Researcher: The target is a bacterial DUF3788 domain-containing protein, and the design is a 78-residue minibinder.

Target sequence: MERPLLNDPNLPPDTVVLKKTLGRSHAAYEALAAGASGAGLEMSWRYYNDGKAWLCKVTHKKKTVFWLSVWDGLFKIGFHFTEKTRTGVAELDIDANIKSTFARAQAVGKLVSLGLDVRKKSQVRDVLTLAEYKKSLK

Starting binder: MSEKIKKSVEELVKNRKDYSIFELMELIAAILGQAPDKKELKKLRKYLKKKLKDDPDGDDILDILEDAEDDIKDDDDN

Here is the predicted structure of the unmutated complex.
Amino acid sequence: MERPLLNDPNLPPDTVVLKKTLGRSHAAYEALAAGASGAGLEMSWRYYNDGKAWLCKVTHKKKTVFWLSVWDGLFKIGFHFTEKTRTGVAELDIDANIKSTFARAQAVGKLVSLGLDVRKKSQVRDVLTLAEYKKSLK
Amino acid sequence: MSEKIKKSVEELVKNRKDYSIFELMELIAAILGQAPDKKELKKLRKYLKKKLKDDPDGDDILDILEDAEDDIKDDDDN
């Protein structure tokens, strides 16, 4: 079973842990954290015993905007939309490949997932644009 | 609550240690999609909570369920 890294409940993700696991992608993580803070988002790490990994829930006024997980040399961003709210993603000023891939995504139940693998600082702008769209939803 | 939803909840609880957290999110989203209305969602939540009551790690699944319910509710609030 493939799962995110950061699997020790006694080692909360601090700067040292994140730099070690993300390597070259740590600069992208720092840019995301700075941008999220500037957008009024809160990043909260929690260890989930089911799945045995630390995950970061990124919230605005206690509503989840996206999830962040750490992998070897990258982090993954997960957004959840509904069939109704997915339509606004097509109008965003973000990489066309993200939009075309998401347009083909199939719902599971009532939710549609948008996933991004982030390695480079240049990708953070699109994450924050998606986050502002998700944040604007009711 | 339908027998299909009840069976799906029971399988999730029984096998949850075999899944990554993202697989659990997906399974929970699928189960929520089976409930036709708010009344069935409430029964589903209560049943899941009952099945996890004696499990010290049960709050992880309930957190995922609540998060998924919140995303679905944003769509319903036009």
């Amino acid at each position: 079973m493939e799962r995110p890294l950061l699997n020790d409940p006694n080692l909360p993700p601090d700067t040292v842990v994140l730099k070690k696991t993300l390597g070259r992608s740590h600069a992208a993580y720092e840019a995301l954290a700075a941008g999220a803070s500037g957008a009024g988002l809160e990043m909260s790490w929690r260890y989930y015993n089911d799945g045995k990994a630390w995950l970061c829930k990124v919230t605005h006024k206690k509503k989840t905007v996206f999830w962040l997980s750490v992998w070897d040399g990258l982090f993954k961003i997960g957004f959840h939309f509904t069939e109704k709210t997915r339509t606004g993603v097509a109008e965003l000023d973000i990489d066309a490949n993200i939009k075309s891939t998401f347009a083909r995504a199939q719902a599971v139940g009532k939710l549609v997932s948008l996933g991004l693998d982030v390695r480079k600082k240049s990708q953070v702008r699109d994450v924050l644009t998606l986050a502002e769209y998700k944040k604007s939803l009711k | 609550m339908s027998e299909k939803i009840k069976k799906s909840v029971e399988e999730l609880v029984k096998n949850r240690k075999d899944y990554s957290i993202f697989e659990l999110m997906e399974l929970i989203a699928a189960i929520l999609g089976q409930a036709p209305d708010k009344k069935e969602l409430k029964k589903l939540r209560k049943y899941l909570k009952k099945k996890l009551k004696d499990d010290p790690d049960g709050d992880d699944i309930l957190d995922i369920l609540e998060d998924a319910e919140d995303d679905i509710k944003d769509d319903d609030d036009n």

What is the site like?

Modeller: It spans strands, loops and helices, mixing aromatic and aliphatic side chains with many lysines. All structures and outcomes here come from prediction, so real binding may differ.

Researcher: Each round mutates the best binder so far, the incumbent. First come p.Arg16Trp, p.Glu26Phe and p.Asp74Glu. Arg16 pairs with target Asp50, Glu26 touches target Val108, and Asp74 pairs with target Lys63. Is the binder likely to be stickier?

Modeller: No, likely far less sticky. No reliable pose emerges. Losing the Arg16 salt bridge may contribute, but the three effects cannot be separated.

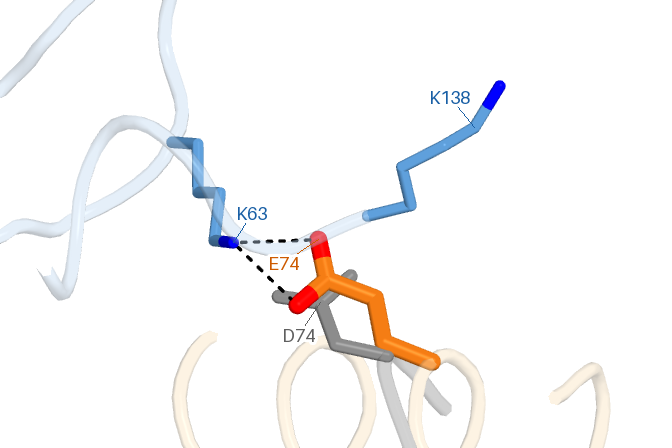
Binder p.Asp74Glu near target Lys63 and Lys138, with the old side chain gray, the new orange and target residues blue. Dashes in these pictures mark polar contacts in a single prediction; the text counts only contacts that most of the models share.

Researcher: What do p.Arg16Lys and p.Glu26Met, replacing those same contacts with target Asp50 and Val108, do to the complex's strength?

Modeller: They are predicted to weaken it greatly, leaving placement uncertain. Lysine keeps the charge, so either arginine's shape or Glu26 probably matters.

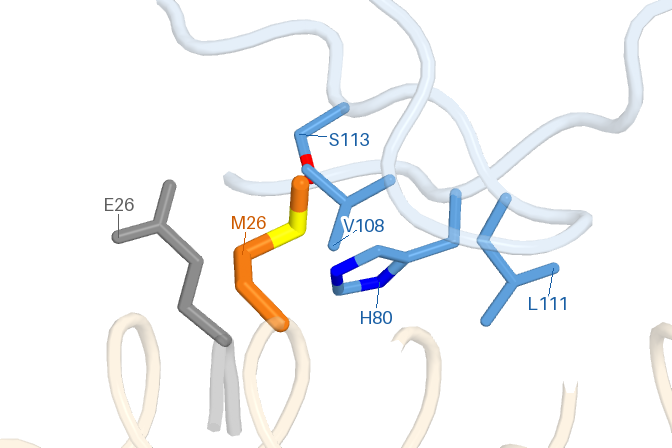
Binder p.Glu26Met near target His80, Val108 and Leu111.

Researcher: Asp75 hydrogen-bonds to target Thr82, Asp59 grazes target Arg46, and Asp77 has no steady partner. With p.Asp59Asn, p.Asp75Asn and p.Asp77Gln, would the complex be more or less stable?

Modeller: About equally stable, as modelled. Asn75 rests against target Thr82 and Thr85 without the hydrogen bond, and the other two make only glancing contact. These charges seem dispensable.

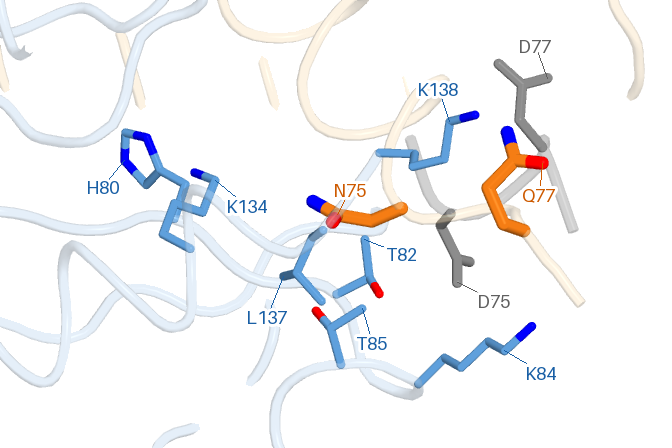
Binder p.Asp75Asn and p.Asp77Gln near target Thr82, Lys84 and Thr85.

Researcher: Summarise the consequence of p.Phe22Ser, p.Asp74Ser and p.Asp75Asn. Phe22 lies against target Pro4, Leu55 and Ser69, while the aspartates meet target Lys63 and Thr82.

Modeller: Sharply reduced predicted binding, with no dependable pose. Asn75 was tolerated before, so suspicion falls on the serines, especially Ser22, which cannot fill a phenyl ring's space.

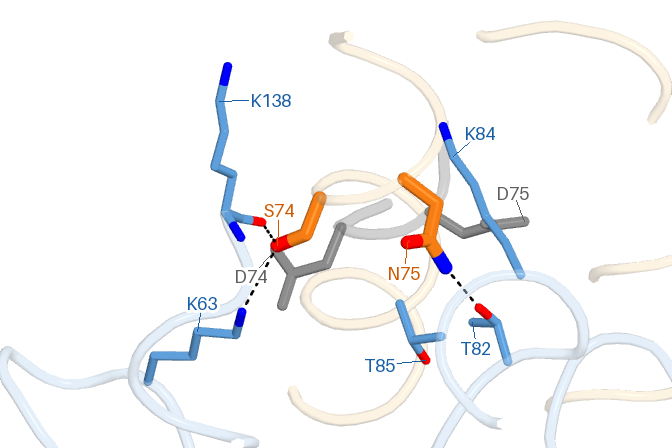
Binder p.Asp75Asn and p.Asp74Ser near target Lys63, Thr82 and Lys84.

Researcher: Leu24 touches target Asp50. Asp60 pairs with target Arg46 and hydrogen-bonds to the backbone of target Asn49 and Asp50. Asp71 pairs with target Lys134. Do p.Leu24Arg, p.Asp60Val and p.Asp71Asn make the binder stick better?

Modeller: No, predicted binding is much worse, and docking is unresolved. Valine cannot make Asp60's polar bonds and asparagine lacks Asp71's charge; either loss could matter.

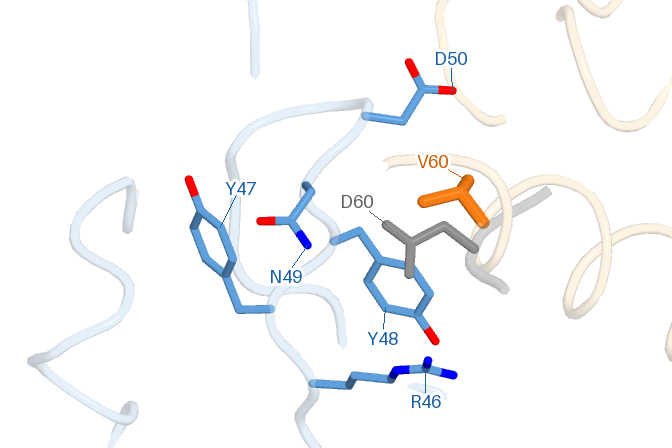
Binder p.Asp60Val near target Arg46, Asn49 and Asp50.

Researcher: Are p.Asp71Pro and p.Asp75Asn, at the contacts with target Lys134 and Thr82, likely to make it stickier?

Modeller: No, likely far less sticky, with no trustworthy arrangement. Proline is the likelier cause, since it removes a salt bridge and tends to break helices.

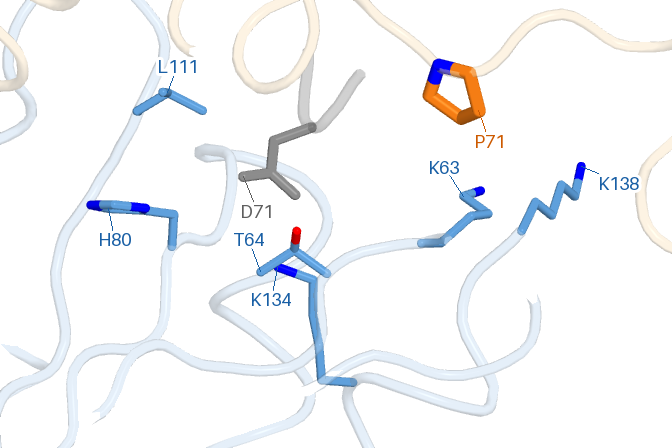
Binder p.Asp71Pro, overlaid on the incumbent's pose, near target His80, Leu111 and Lys134.

Researcher: Asp57 hydrogen-bonds to target Asn49, Asp60 grips that loop's backbone, and Asp67 bonds to target Thr64 and Trp67. What do p.Asp57Glu, p.Asp60Glu and p.Asp67Thr do to the complex's strength?

Modeller: They weaken it severely in the prediction, and no clear pose remains. Glutamate preserves charge but adds length, which may spoil closely spaced hydrogen bonds. Thr67 could also contribute.

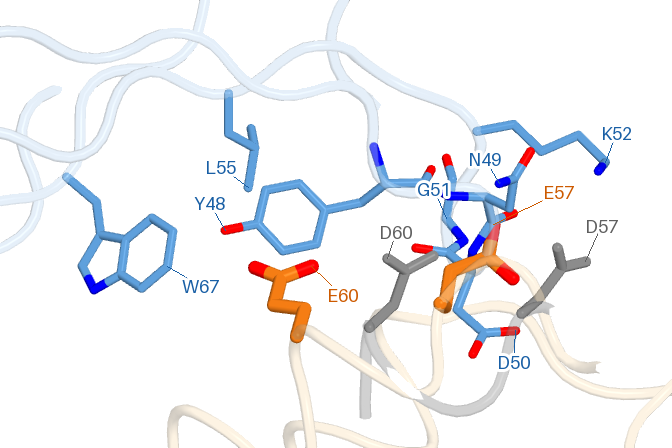
Binder p.Asp60Glu and p.Asp57Glu, overlaid on the incumbent's pose, near target Tyr48, Asn49 and Asp50.

Researcher: With p.Asp57His and p.Asp71Arg replacing the partners of target Asn49 and Lys134, would the complex be more or less stable?

Modeller: Much less stable, by prediction, without a convincing pose. Arg71 would face a like charge on target Lys134, though His57 may share responsibility.

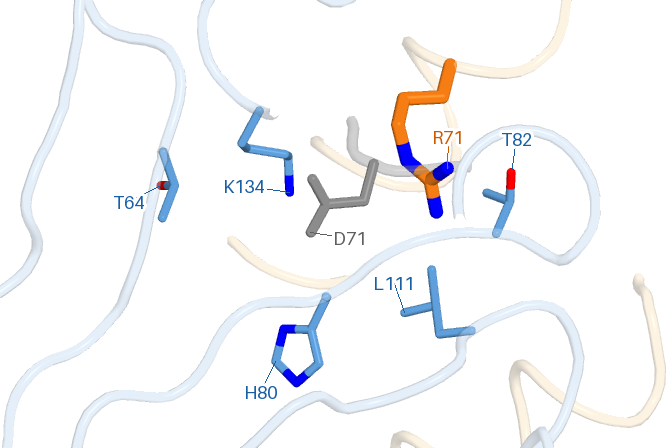
Binder p.Asp71Arg, overlaid on the incumbent's pose, near target His80 and Lys134.

Researcher: Summarise the consequence of p.Asp18Phe, p.Glu23Tyr and p.Asp63Gln. The first two positions brush target Met1. Asp63 bridges target Arg46 and Lys57 and hydrogen-bonds to target Tyr48.

Modeller: Greatly reduced expected binding, with placement uncertain. Neutral glutamine would forfeit both salt bridges, a plausible cause, although two aromatics arrive with it.

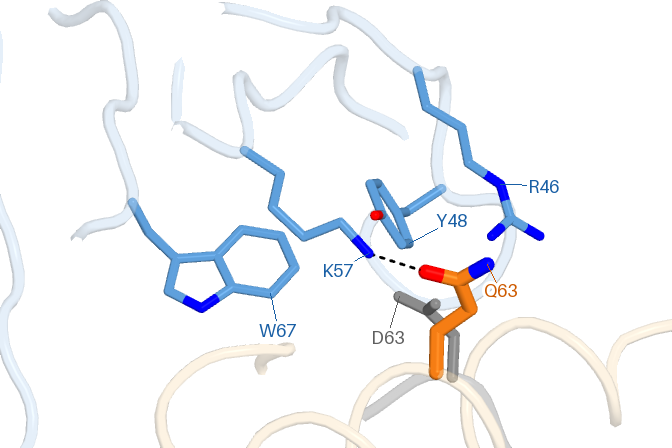
Binder p.Asp63Gln near target Arg46, Tyr48 and Lys57.

Researcher: Do p.Tyr19Val and p.Asp63Glu make it stick better? Tyr19 skims target Met1 and Gly51, and Asp63 has those same three partners.

Modeller: No, predicted binding stays roughly where it was. Val19 remains peripheral, and Glu63 keeps both salt bridges and the hydrogen bond. Charge seems more important than length here.

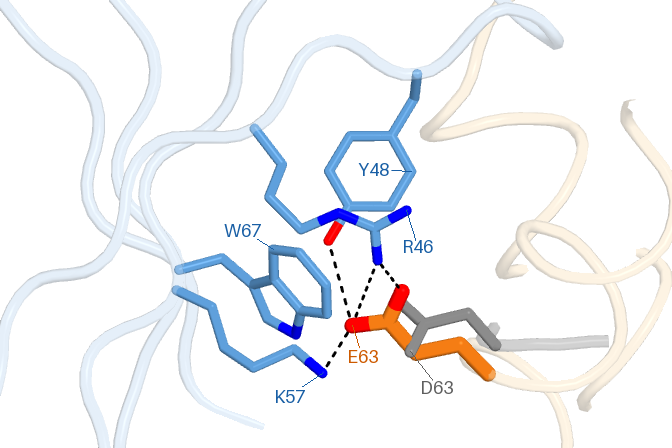
Binder p.Asp63Glu near target Arg46, Tyr48 and Lys57.

Researcher: Are p.Leu24Ile and p.Asp74Tyr likely to make it stickier? Leu24 touches target Asp50, and Asp74 meets target Lys63 and Lys138.

Modeller: No, likely unchanged. Ile24 keeps its contact, while Tyr74 lies along target Lys134, Leu137 and Lys138. That packing may offset the lost salt bridge.

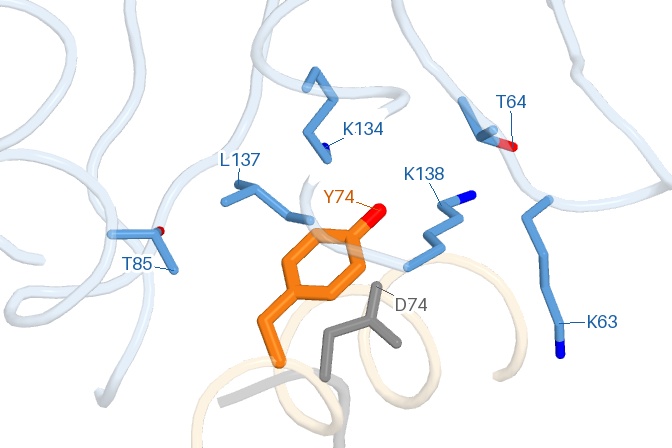
Binder p.Asp74Tyr near target Lys63, Lys134, Leu137 and Lys138.

Researcher: Ala30 hardly reaches target Val108 and Gly109, and Asp75 contacts target Thr82 and Lys84. What do p.Ala30Leu and p.Asp75Tyr do to the complex's strength?

Modeller: Nothing notable is predicted. Leu30 meets target Val108 as Glu26 leaves it, and Tyr75 spreads across target Thr82, Thr85, Lys134 and Leu137. The new contacts may merely replace the old.

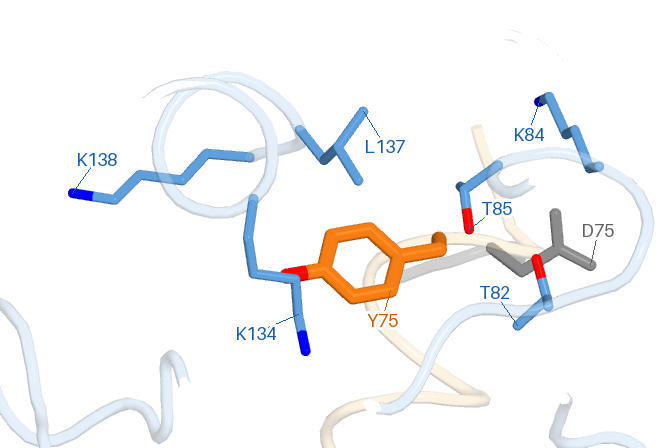
Binder p.Asp75Tyr near target Thr82, Thr85, Lys134 and Leu137.

Researcher: Ile21 sits against target Tyr48 and Leu55, and Glu26 against target Val108. With p.Ile21Pro and p.Glu26Ile, would the complex be more or less stable?

Modeller: Far less stable in the model, with no settled pose. Proline could disturb hydrophobic packing at the start of the helix. Yet every Glu26 replacement so far has accompanied a large drop, which its modest contact does not explain.

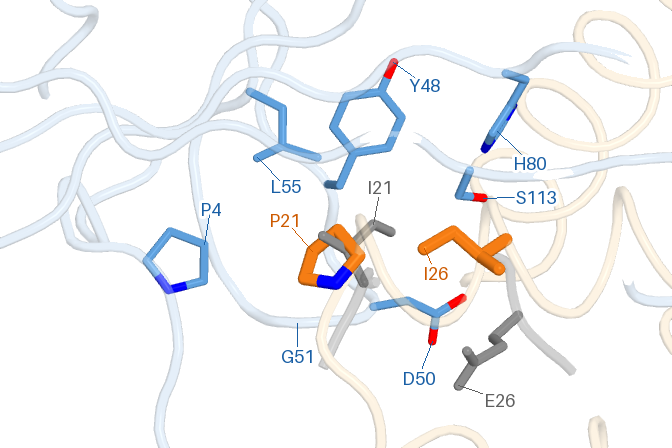
Binder p.Ile21Pro and p.Glu26Ile near target Tyr48, Leu55 and His80.

Researcher: Summarise the consequence of p.Met25Lys, p.Ala30Ser and p.Ala68Pro. Met25 rests on target Trp67, while the alanines graze target Val108 and Leu111 respectively.

Modeller: Heavily reduced predicted binding. The binder shifts, the new residues make only faint contact, and Ile21 leaves target Tyr48. A charge at a hydrophobic contact and a proline within a helix are both plausible causes.

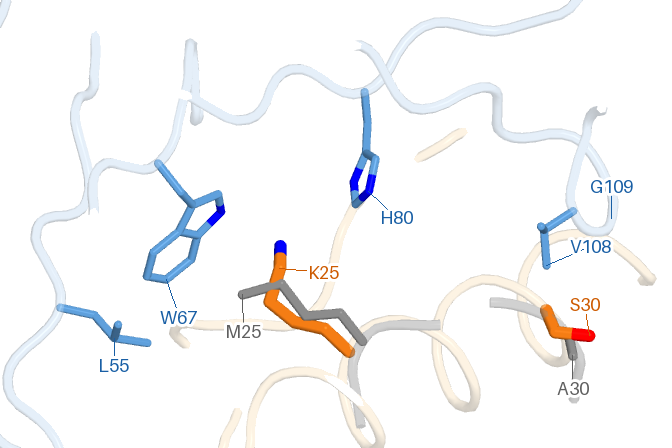
Binder p.Met25Lys and p.Ala30Ser near target Trp67, His80 and Val108.

Researcher: Do p.Ala30Lys and p.Ile72Val make it stick better? Ala30 is just within reach of target Val108, and Ile72 touches target Lys110 and Leu111.

Modeller: Yes, predicted binding improves, and this becomes the incumbent. Lys30 contacts target Val108, and Val72 keeps both partners. Asp71 now touches target His80 and Leu111, while Asp67 trades its hydrogen bond to target Trp67 for a salt bridge with target Lys57. Leu30 also reached Val108 without a gain, so the smaller valine may help the helix settle, but neither mutation is isolated.

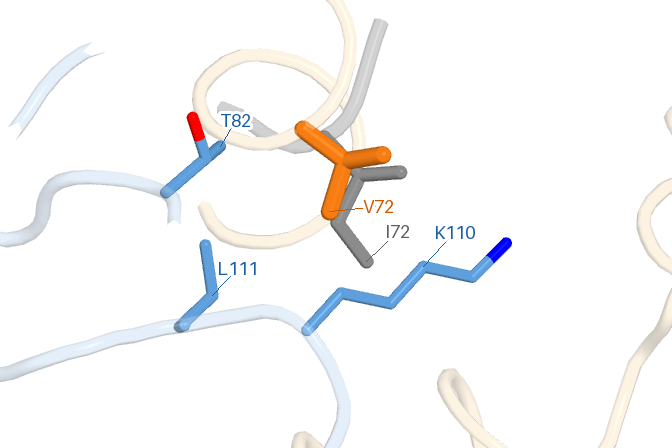
Binder p.Ile72Val near target Thr82, Lys110 and Leu111.

Researcher: On that incumbent, are p.Asp67Ser, p.Ala68Leu and p.Asp70Gln likely to make it stickier? Asp67 contacts target Lys57, Thr64 and Trp67. Ala68 only brushes target Leu111, and Asp70 target Lys63.

Modeller: Yes, likely stickier, so all three carry forward. Ser67 hydrogen-bonds to target Lys57 and Thr64, Leu68 nestles against target His80 and Leu111, and Gln70 bonds to the backbone of target Lys62 and Thr64. Filling a hydrophobic gap and reaching the backbone may together outweigh the lost salt bridge.

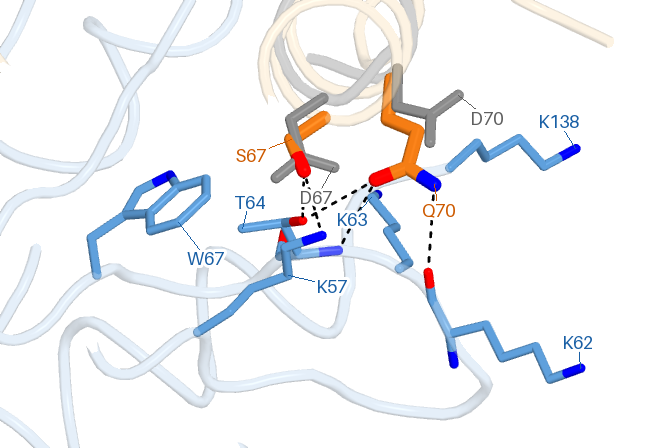
Binder p.Asp67Ser and p.Asp70Gln near target Lys57, Lys62, Lys63 and Thr64.

Researcher: Which design is best overall?

Modeller: That one, carrying p.Ala30Lys, p.Asp67Ser, p.Ala68Leu, p.Asp70Gln and p.Ile72Val. It is predicted to bind far better than the start, with a confidently modelled interface.

Final binder: MSEKIKKSVEELVKNRKDYSIFELMELIAKILGQAPDKKELKKLRKYLKKKLKDDPDGDDILDILESLEQDVKDDDDN

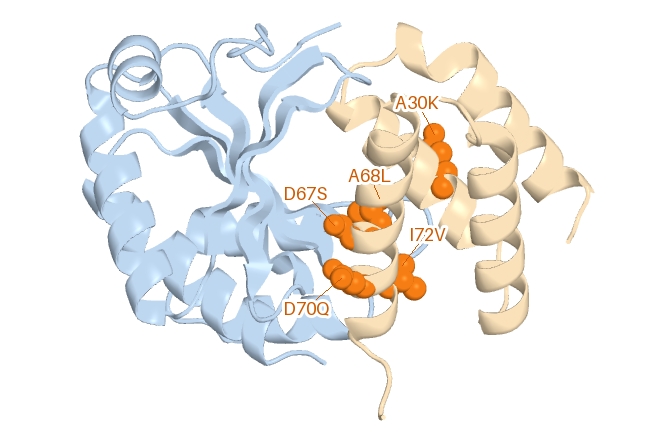
The whole final complex, target pale blue and binder pale orange, with mutated side chains as orange spheres.

Researcher: What does this target want from a binder?

Modeller: The predictions favor hydrophobic residues at binder positions 21, 22 and 25, over target Tyr48, Leu55, Pro4 and Trp67, with Leu68 and Val72 beside target Leu111. They favor Asp60 and an acid at 63 facing target Arg46 and Lys57, Asp71 facing target Lys134, and neutral hydrogen-bonding residues at 67 and 70 near target Thor64's strand. Binder Arg16, Glu26 and Asp57 look worth keeping, and Lys30 fits beside target Val108, while positions 74 and 75 tolerate tyrosine.

Since mutations came in groups, each preference is an inference. The predictions argue against helix prolines, polar replacements for the hydrophobic contacts, and removing the negative charge at 60, 63 or 71.